Editing a minibinder against a YqcC-like protein

The starting design is an 80-residue minibinder of five helices, lying with its second and fifth helices against two loops of the target, a YqcC-like domain-containing protein from Gammaproteobacteria. Every structure and effect described here is computed, so treat them as plausible predictions that no experiment has checked.

Target sequence: MVAVLISQPVPTMTSPQNSQALAQAADCVLAVEQAMRDGGLWHTDVPTPAAMASRTPFCADTLAFTEWLQFIFVPRMRELIETGGPLPSASGIAVMAEAKLTGNSSAENLVIEVLAAFDRLVEREAG

Starting design: MLKEKLIKKLEKQLKKDSKKENEKFVFRLYEILGGPGGKPESFALAKGYSEEEIKKEQKDIKKNPKKYLREFIEFLKSLN

This is the structural model for those sequences.
């Protein structure tokens, strides 16, 4: 299948400034998923409902960080972007990426870089 | 280094007196972190939280947003 021919959802926005930020956030989310798929970081098994319902930040007690990215971060950000935001005011996800990913593969390095860009975007828009 | 910078930012937010600003900050933070109090509620429902759990945590965030900031700071400090 040629992914270039699949149209992406148009963000629903309340203002022109939010549209640019949401488009940038969408690019980050897509880049994270693509890097994970290309680099063998995308999981085939869905975590249990109990693991998904952790109250610990990032589900750090029950999920690998790549599971959290795939099963929580990506779908949650898609929903936020599709509904027009708002984007979060801070995230700490780049901190988690540095703590949990070794950076020993090109895929892990790309995920770390994209998530750092996401955190910078979120901080910029919160101000 | 990123961790320490984030902790300092959160500690500055914690010192702010505006309960409304802290509440807003925590809700926007929880949109990423997960947990039952995050918005939109559809995601918390999909994770298996009950409507009662969602409403309870959202009310608690409104009542005591600094508690959630402190908990997140302690979580970050626990990372290696």
């Amino acid at each position: 299948m040629v992914a270039v021919l699949i149209s992406q959802p148009v963000p629903t926005m309340t203002s022109p400034q939010n549209s640019q930020a949401l488009a940038q956030a969408a690019d980050c989310v897509l880049a994270v998923e693509q890097a994970m798929r290309d680099g063998g970081l995308w999981h085939t098994d869905v975590p249990t409902p109990a693991a998904m319902a952790s109250r610990t930040p990032f589900c750090a007690d029950t999920l690998a960080f790549t599971e959290w990215l795939q099963f929580i971060f990506v779908p949650r950000m898609r929903e936020l972007i599709e509904t027009g935001g708002p984007l979060p005011s801070a995230s700490g996800i780049a901190v988690m990426a540095e703590a949990k990913l070794t950076g020993n593969s090109s895929a892990e390095n790309l995920v770390i870089e994209v998530l750092a860009a996401f955190d910078r975007l979120v901080e910029r828009e919160a101000g | 280094m990123l961790k320490e910078k984030l902790i300092k930012k959160l500690e500055k937010q914690l010192k702010k007196d505006s309960k409304k600003e802290n509440e807003k900050f925590v809700f926007r933070l929880y949109e990423i972190l997960g947990g039952p109090g995050g918005k939109p509620e559809s995601f918390a429902l999909a994770k298996g939280y009950s409507e009662e759990e969602i409403k309870k945590e959202q009310k608690d965030i409104k009542k005591n947003p600094k508690k959630y900031l402190r908990e997140f700071i302690e979580f970050l400090k626990s990372l290696n």

From helix 2, the binder's Ile32 reaches the target's Trp68, Met77, Pro88 and Phe118, while its Phe25, Arg28 and Leu29 line the target loop running from Leu87 to Ala90. The binder's Leu33, Phe72 and Phe75 gather around Pro57 and Phe58 in the other target loop, and its Glu53 and Glu57 pair with the target's Arg55. Each new design is made from, and compared with, the best so far, the incumbent.

L29H/F75V is predicted to diminish binding sharply. In helix 2, histidine keeps the leucine's contact with the target's Ala90 and adds a hydrogen bond to its backbone. In helix 5, valine still reaches the target's Pro57 and Met96 but gives up Thr56, Phe58 and Ala60, probably because it is too short to replace the ring.

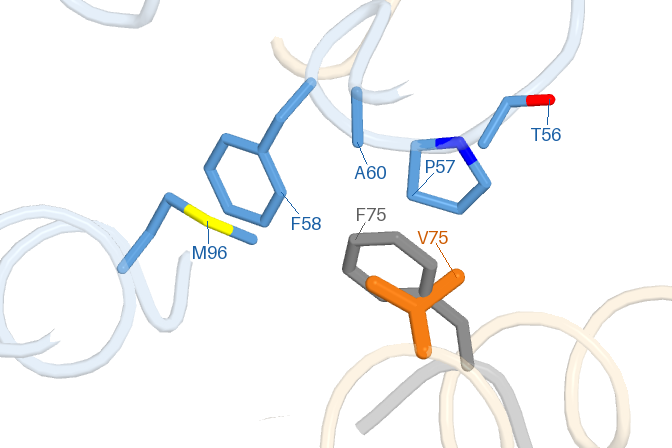
F75V beside target Pro57, Phe58 and Met96, with the old side chain gray, the new one orange and target residues blue. The close-ups each come from a single predicted structure, whose polar contacts are dashed; only those that persist from model to model count as bonds in the text.

K9L/R28V/E31K also brings a steep predicted fall in binding, and the complex cannot be placed reliably. The binder's Lys9 and Glu31 only graze the target in the incumbent, but Arg28 hydrogen-bonds to the backbone of the target's Leu87, which a valine side chain cannot do. Lysine at 31 might also repel the target's Arg76.

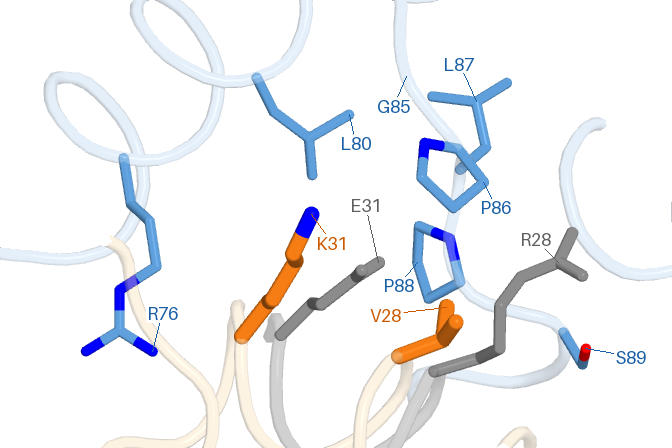
R28V and E31K near target Arg76, Leu87 and Ser89.

With P40F/F43V, predicted binding is about unchanged. The new ring, in the loop before helix 3, lies on the target's Glu79 and Leu80, and valine in that helix keeps phenylalanine's contact with the target's Arg76. The binder's Pro36 leaves the target's Arg55, so gains and losses may cancel. The incumbent stays.

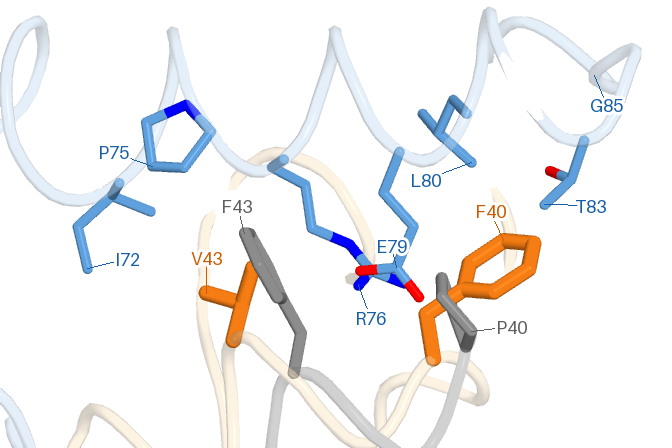
F43V and P40F near target Arg76, Glu79 and Leu80.

E31S/F43K likewise leaves predicted binding where it was, and is not kept. Lysine gives up the packing on the target's Arg76, while a backbone hydrogen bond forms between that arginine and the binder's Ser31. A ring at 43 seems dispensable here.

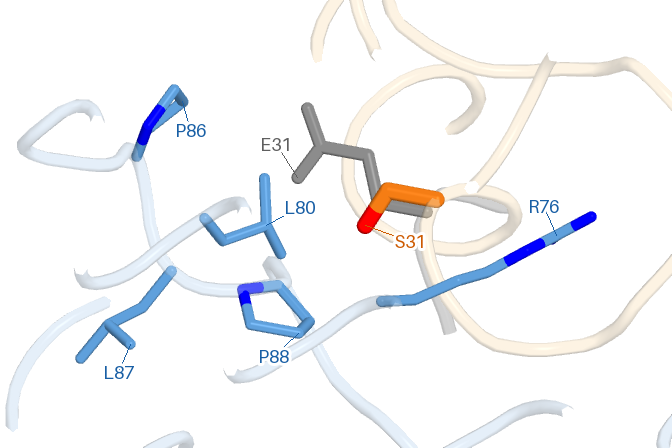
E31S near target Arg76, Leu80 and Pro88.

F75N/L79K is predicted to diminish binding greatly, with no dependable pose. Both original side chains, at the binder's C-terminal end, rest on the target's Met96, and Phe75 also covers the Pro57 loop. Polar replacements would be poor partners for so greasy a surface.

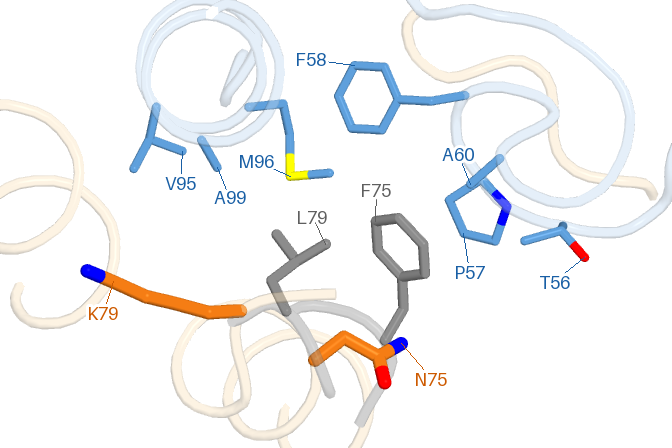
F75N and L79K near target Pro57, Phe58 and Met96.

For G34A/F75V the prediction is again much diminished binding. Alanine, just after helix 2, gains a contact with the target's Pro57, but valine now holds only that same proline. Two large losses share F75V, which casts suspicion on it, although it never appears alone.

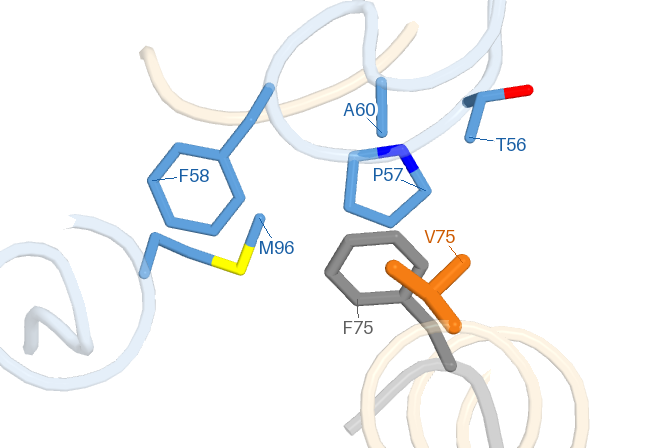
F75V beside target Thr56, Pro57, Phe58, Ala60 and Met96.

P40R/F43Y/F75M is predicted to diminish binding. Methionine keeps the target's Pro57, Phe58 and Met96 but misses Thr56 and Ala60; this better coverage may be why the loss is milder than with valine. The binder's Tyr43 hydrogen-bonds to the backbone of the target's Ile72. Its Arg40 bonds to the target's Thr83 and Gly85, but brings a positive charge close to Arg76.

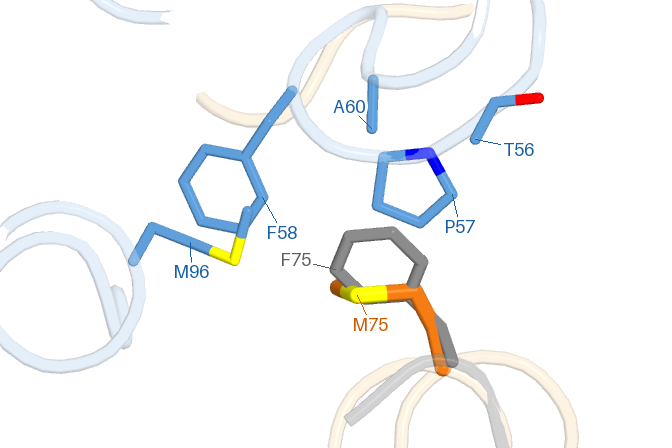
F75M beside target Pro57, Phe58 and Met96.

Predicted binding also drops with L6F/L79S. In helix 1, phenylalanine keeps the target's Val95 and adds Gly92, whereas serine at the binder's tail all but lets go of the target's Met96. That lost nonpolar contact is the more visible cost.

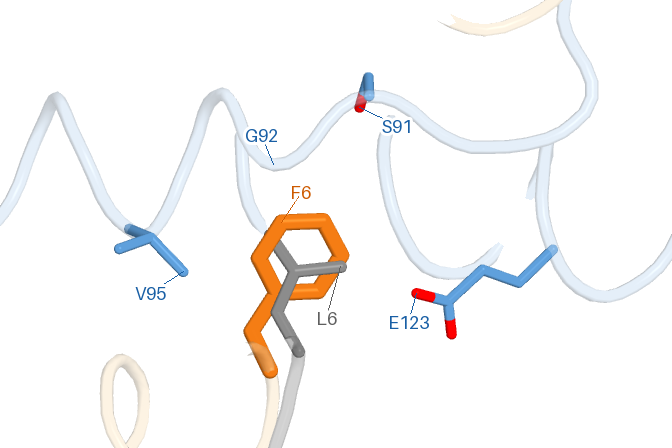
L6F near target Gly92 and Val95.

L6M/E31I/K47S makes little difference to predicted binding and is set aside. Methionine trades the target's Val95 for Ala90 and Gly92, isoleucine picks up its Leu80, and serine in helix 3 is too short to keep lysine's contact with its Ile72. These may be roughly even exchanges.

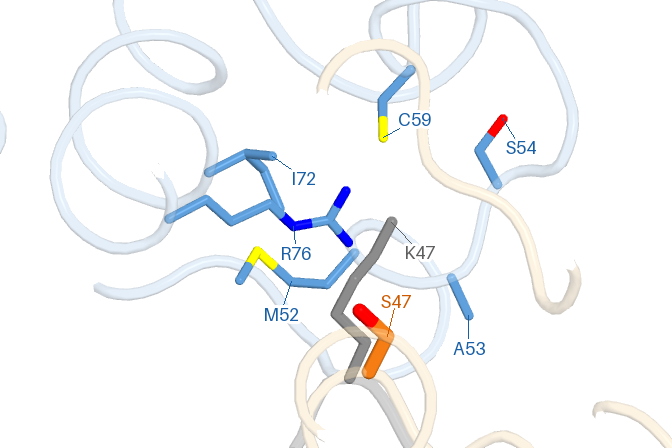
K47S near target Met52, Ala53 and Ile72.

L29K/G34S is predicted to diminish binding severely, and no trustworthy pose emerges. Lysine puts a charge where leucine met the target's Ala90. The binder's Gly34 had no lasting contact, but a glycine at the end of a helix often permits a turn that other residues make less easily.

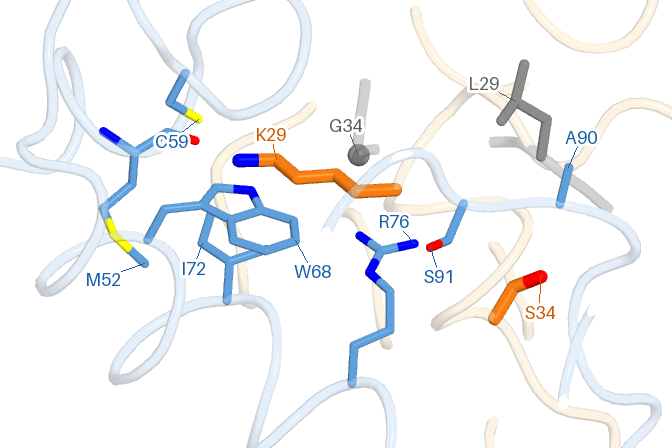
L29K and G34S laid onto the incumbent's pose, near target Trp68, Arg76 and Ala90.

E31L/G34E diminishes predicted binding and shifts the pose. Leucine finds no stable partner, and glutamate only brushes the target's Arg55 and Arg76. Some contacts are gained, but the binder's Ile32 leaves the target's Trp68 and its Pro36 leaves Arg55, as might happen if the turn after helix 2 were disturbed.

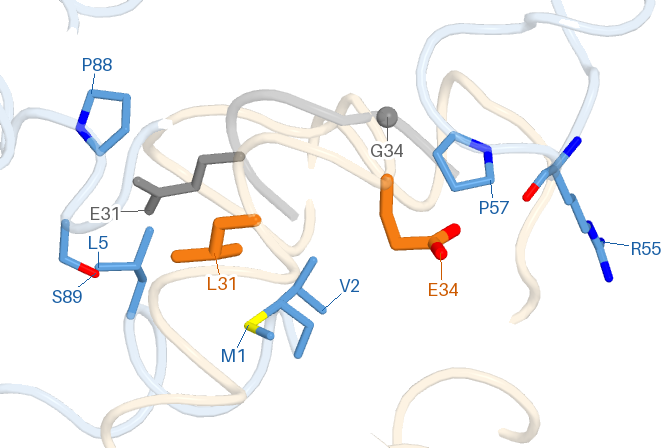
E31L and G34E with target Arg55, Pro57 and Pro88.

R28Y/L76A is expected to diminish binding. Tyrosine lies on the target's Pro86, but arginine's hydrogen bond to Leu87 and its contact with Ser89 are gone. Leu76, in binder helix 5, hardly meets the target, so any cost from alanine may lie within the binder's fold.

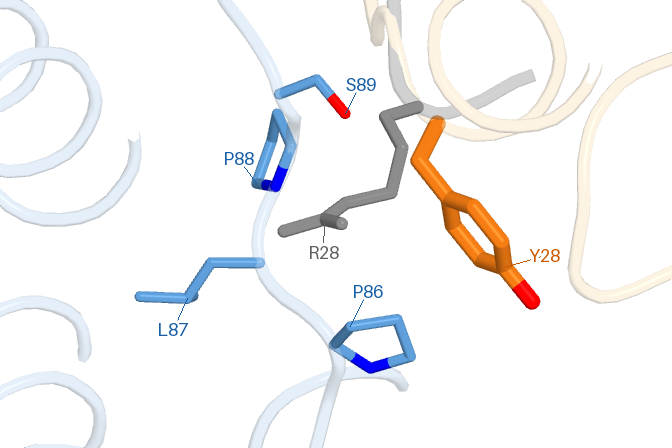
R28Y beside target Pro86, Leu87 and Ser89.

A large predicted loss of binding follows L2A/L29P, which gives no reliable pose. Alanine shortens a helix 1 side chain that lay on the target's Ala94 and Glu98. Proline, unable to donate a backbone hydrogen bond, is likely to distort helix 2 where it meets the target's Ala90.

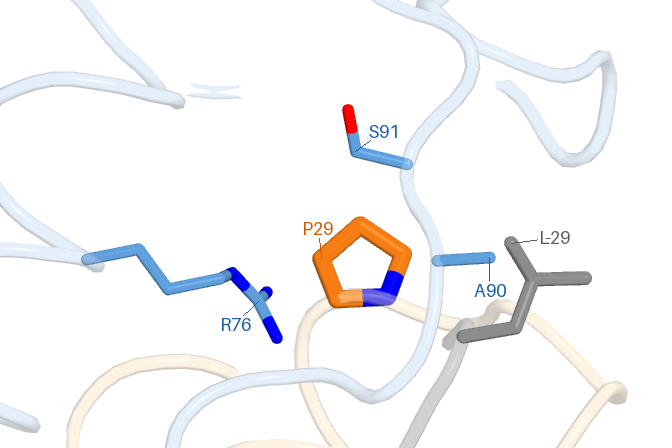
L29P laid onto the incumbent's pose, near target Ala90 and Ser91.

K39Y/K47Y/Y49W is predicted to boost binding and becomes the incumbent. The binder's Tyr39, in the loop before helix 3, reaches the target's Ile72, and its Tyr47 covers Met52 as well as the Ile72 that lysine touched. In the following loop, Trp49 gives up tyrosine's hydrogen bonds to the backbone of the target's Ala53 and Ser54, and lies on Ala53 and Arg55. The binder's Leu29 also gains a backbone hydrogen bond with the target's Ser89. Broad rings probably suit this partly nonpolar surface, though the credit cannot be divided among them.

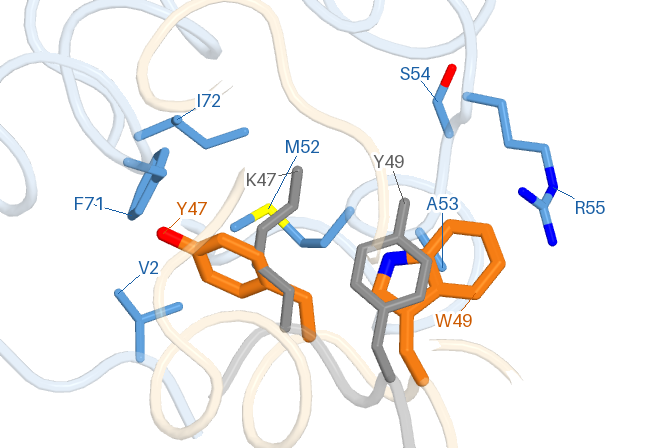
K47Y and Y49W near target Met52, Ala53, Arg55 and Ile72.

Against this new incumbent, L2E/R28T/P40M is predicted to diminish binding. Glutamate loses leucine's packing on the target's Ala94 and Glu98, while methionine swaps proline's contact with the target's Arg76 for Leu80. Threonine makes its own hydrogen bonds to the target's Ser89, but the backbone bonds from the binder's Phe25 and Leu29 to that serine disappear, suggesting that helix 2 sits less well.

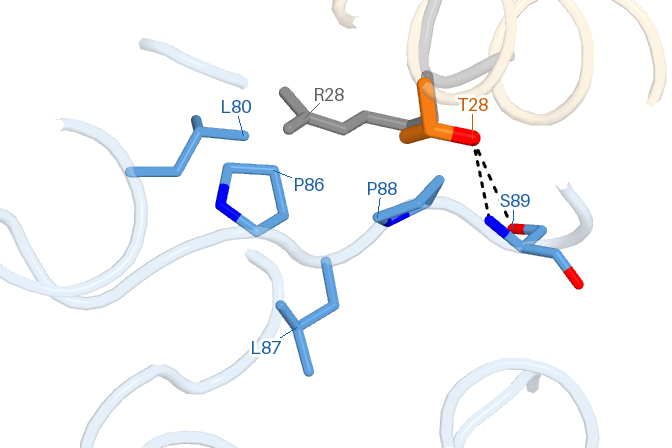
R28T beside target Pro86, Pro88 and Ser89.

K9P/L29S/E31A cuts predicted binding heavily and leaves the pose uncertain. Proline lands within helix 1, serine removes leucine's nonpolar bulk beside the target's Ala90, and alanine removes the salt bridge that Glu31 makes to the target's Arg76 in this incumbent. Any of them could contribute.

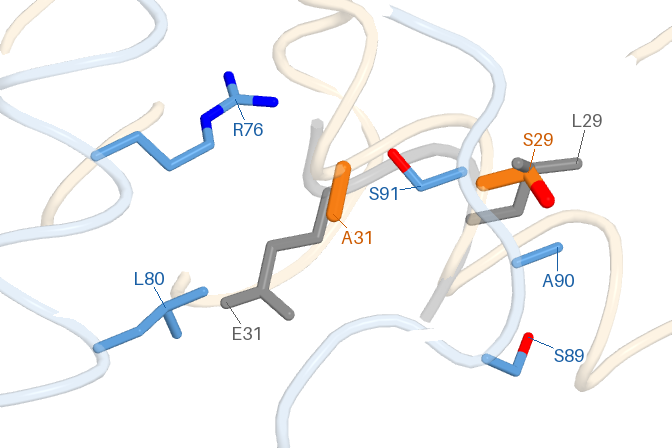
E31A and L29S near target Arg76, Ser89 and Ala90.

R28V/W49Y is predicted to diminish binding markedly. Tyrosine recovers its hydrogen bonds to the target's Ala53 and Ser54 but loses tryptophan's contact with Arg55. Valine touches the target's Pro88 instead of Pro86 and Ser89, and the binder's backbone bonds to Ser89 vanish, as they did with threonine. Short, branched residues at 28 appear to support this contact poorly.

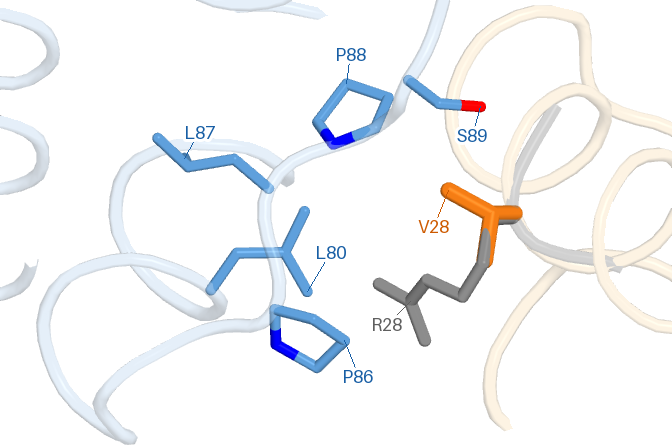
R28V beside target Pro86, Pro88 and Ser89.

With K9I/I32L/E57D, predicted binding is diminished. Isoleucine at 9 rests on the target's Glu123, and aspartate in helix 4 preserves the salt bridge to its Arg55. Leucine at 32 keeps the target's Met77 and Pro88 but exchanges Trp68 and Ile93 for Phe73 and Phe118. The pocket may be sensitive to branching, though the contacts do not settle the cause.

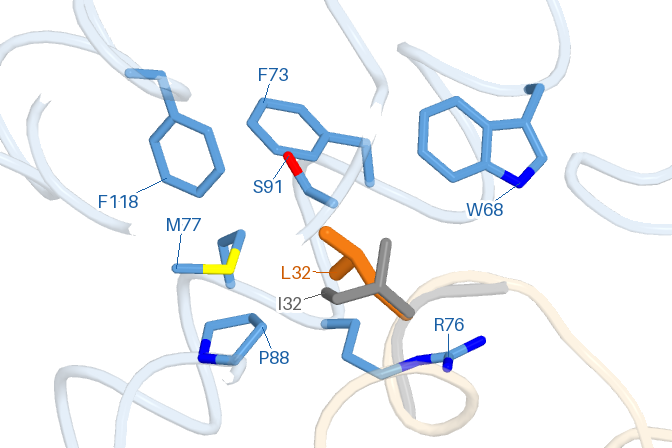
I32L among target Trp68, Phe73, Met77, Pro88 and Phe118.

Q13R/K56E is predicted to boost binding and is carried forward. Neither position, in binder helices 1 and 4, has a lasting target contact before or after, and the binder's Leu2 and Ile32 actually lose the target's Ala94 and Met77, respectively. The contacts do not explain the gain.

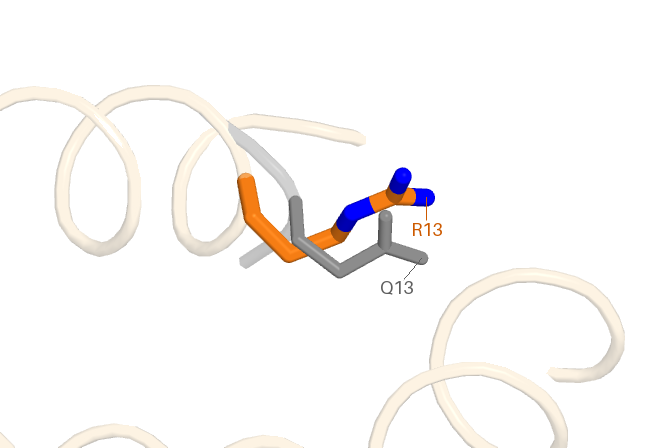
Q13R, with no target residue close enough to be drawn.

That design is the best overall. It carries Q13R/K39Y/K47Y/Y49W/K56E, has a confidently modelled interface, and is predicted to bind far better than the start.

Final design: MLKEKLIKKLEKRLKKDSKKENEKFVFRLYEILGGPGGYPESFALAYGWSEEEIKEEQKDIKKNPKKYLREFIEFLKSLN

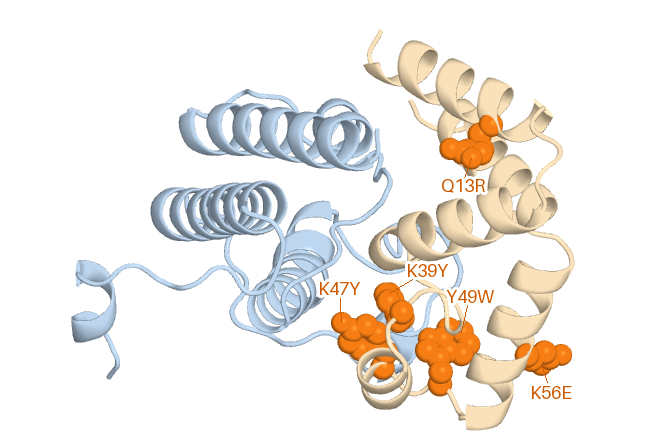
The final complex, target pale blue and binder pale orange, with side chains that differ from the start as orange spheres.

The predictions favor a binder that holds both target loops with well-fitted nonpolar side chains, though no edit was tested alone. Over the target's Pro57, Phe58 and Met96, they favor a large ring at binder position 75, flanked by Leu33, Phe72 and Leu79. Along the target's Pro86 to Ala90, they favor the binder's long Arg28 and nonpolar Leu29, with backbone hydrogen bonds to Ser89 and with Ile32 tucked against the target's Trp68. Aromatics at binder positions 39, 47 and 49 are favored as a group over the target's Met52, Arg55, Ile72 and Arg76, and an acid at 57 complements that Arg55. Binder positions 6, 31, 40 and 43 accept some substitutions. What the predictions argue against is shrinking Phe75, replacing Arg28, Leu29 or Gly34, making Leu79 polar, and putting proline into the binder's first two helices.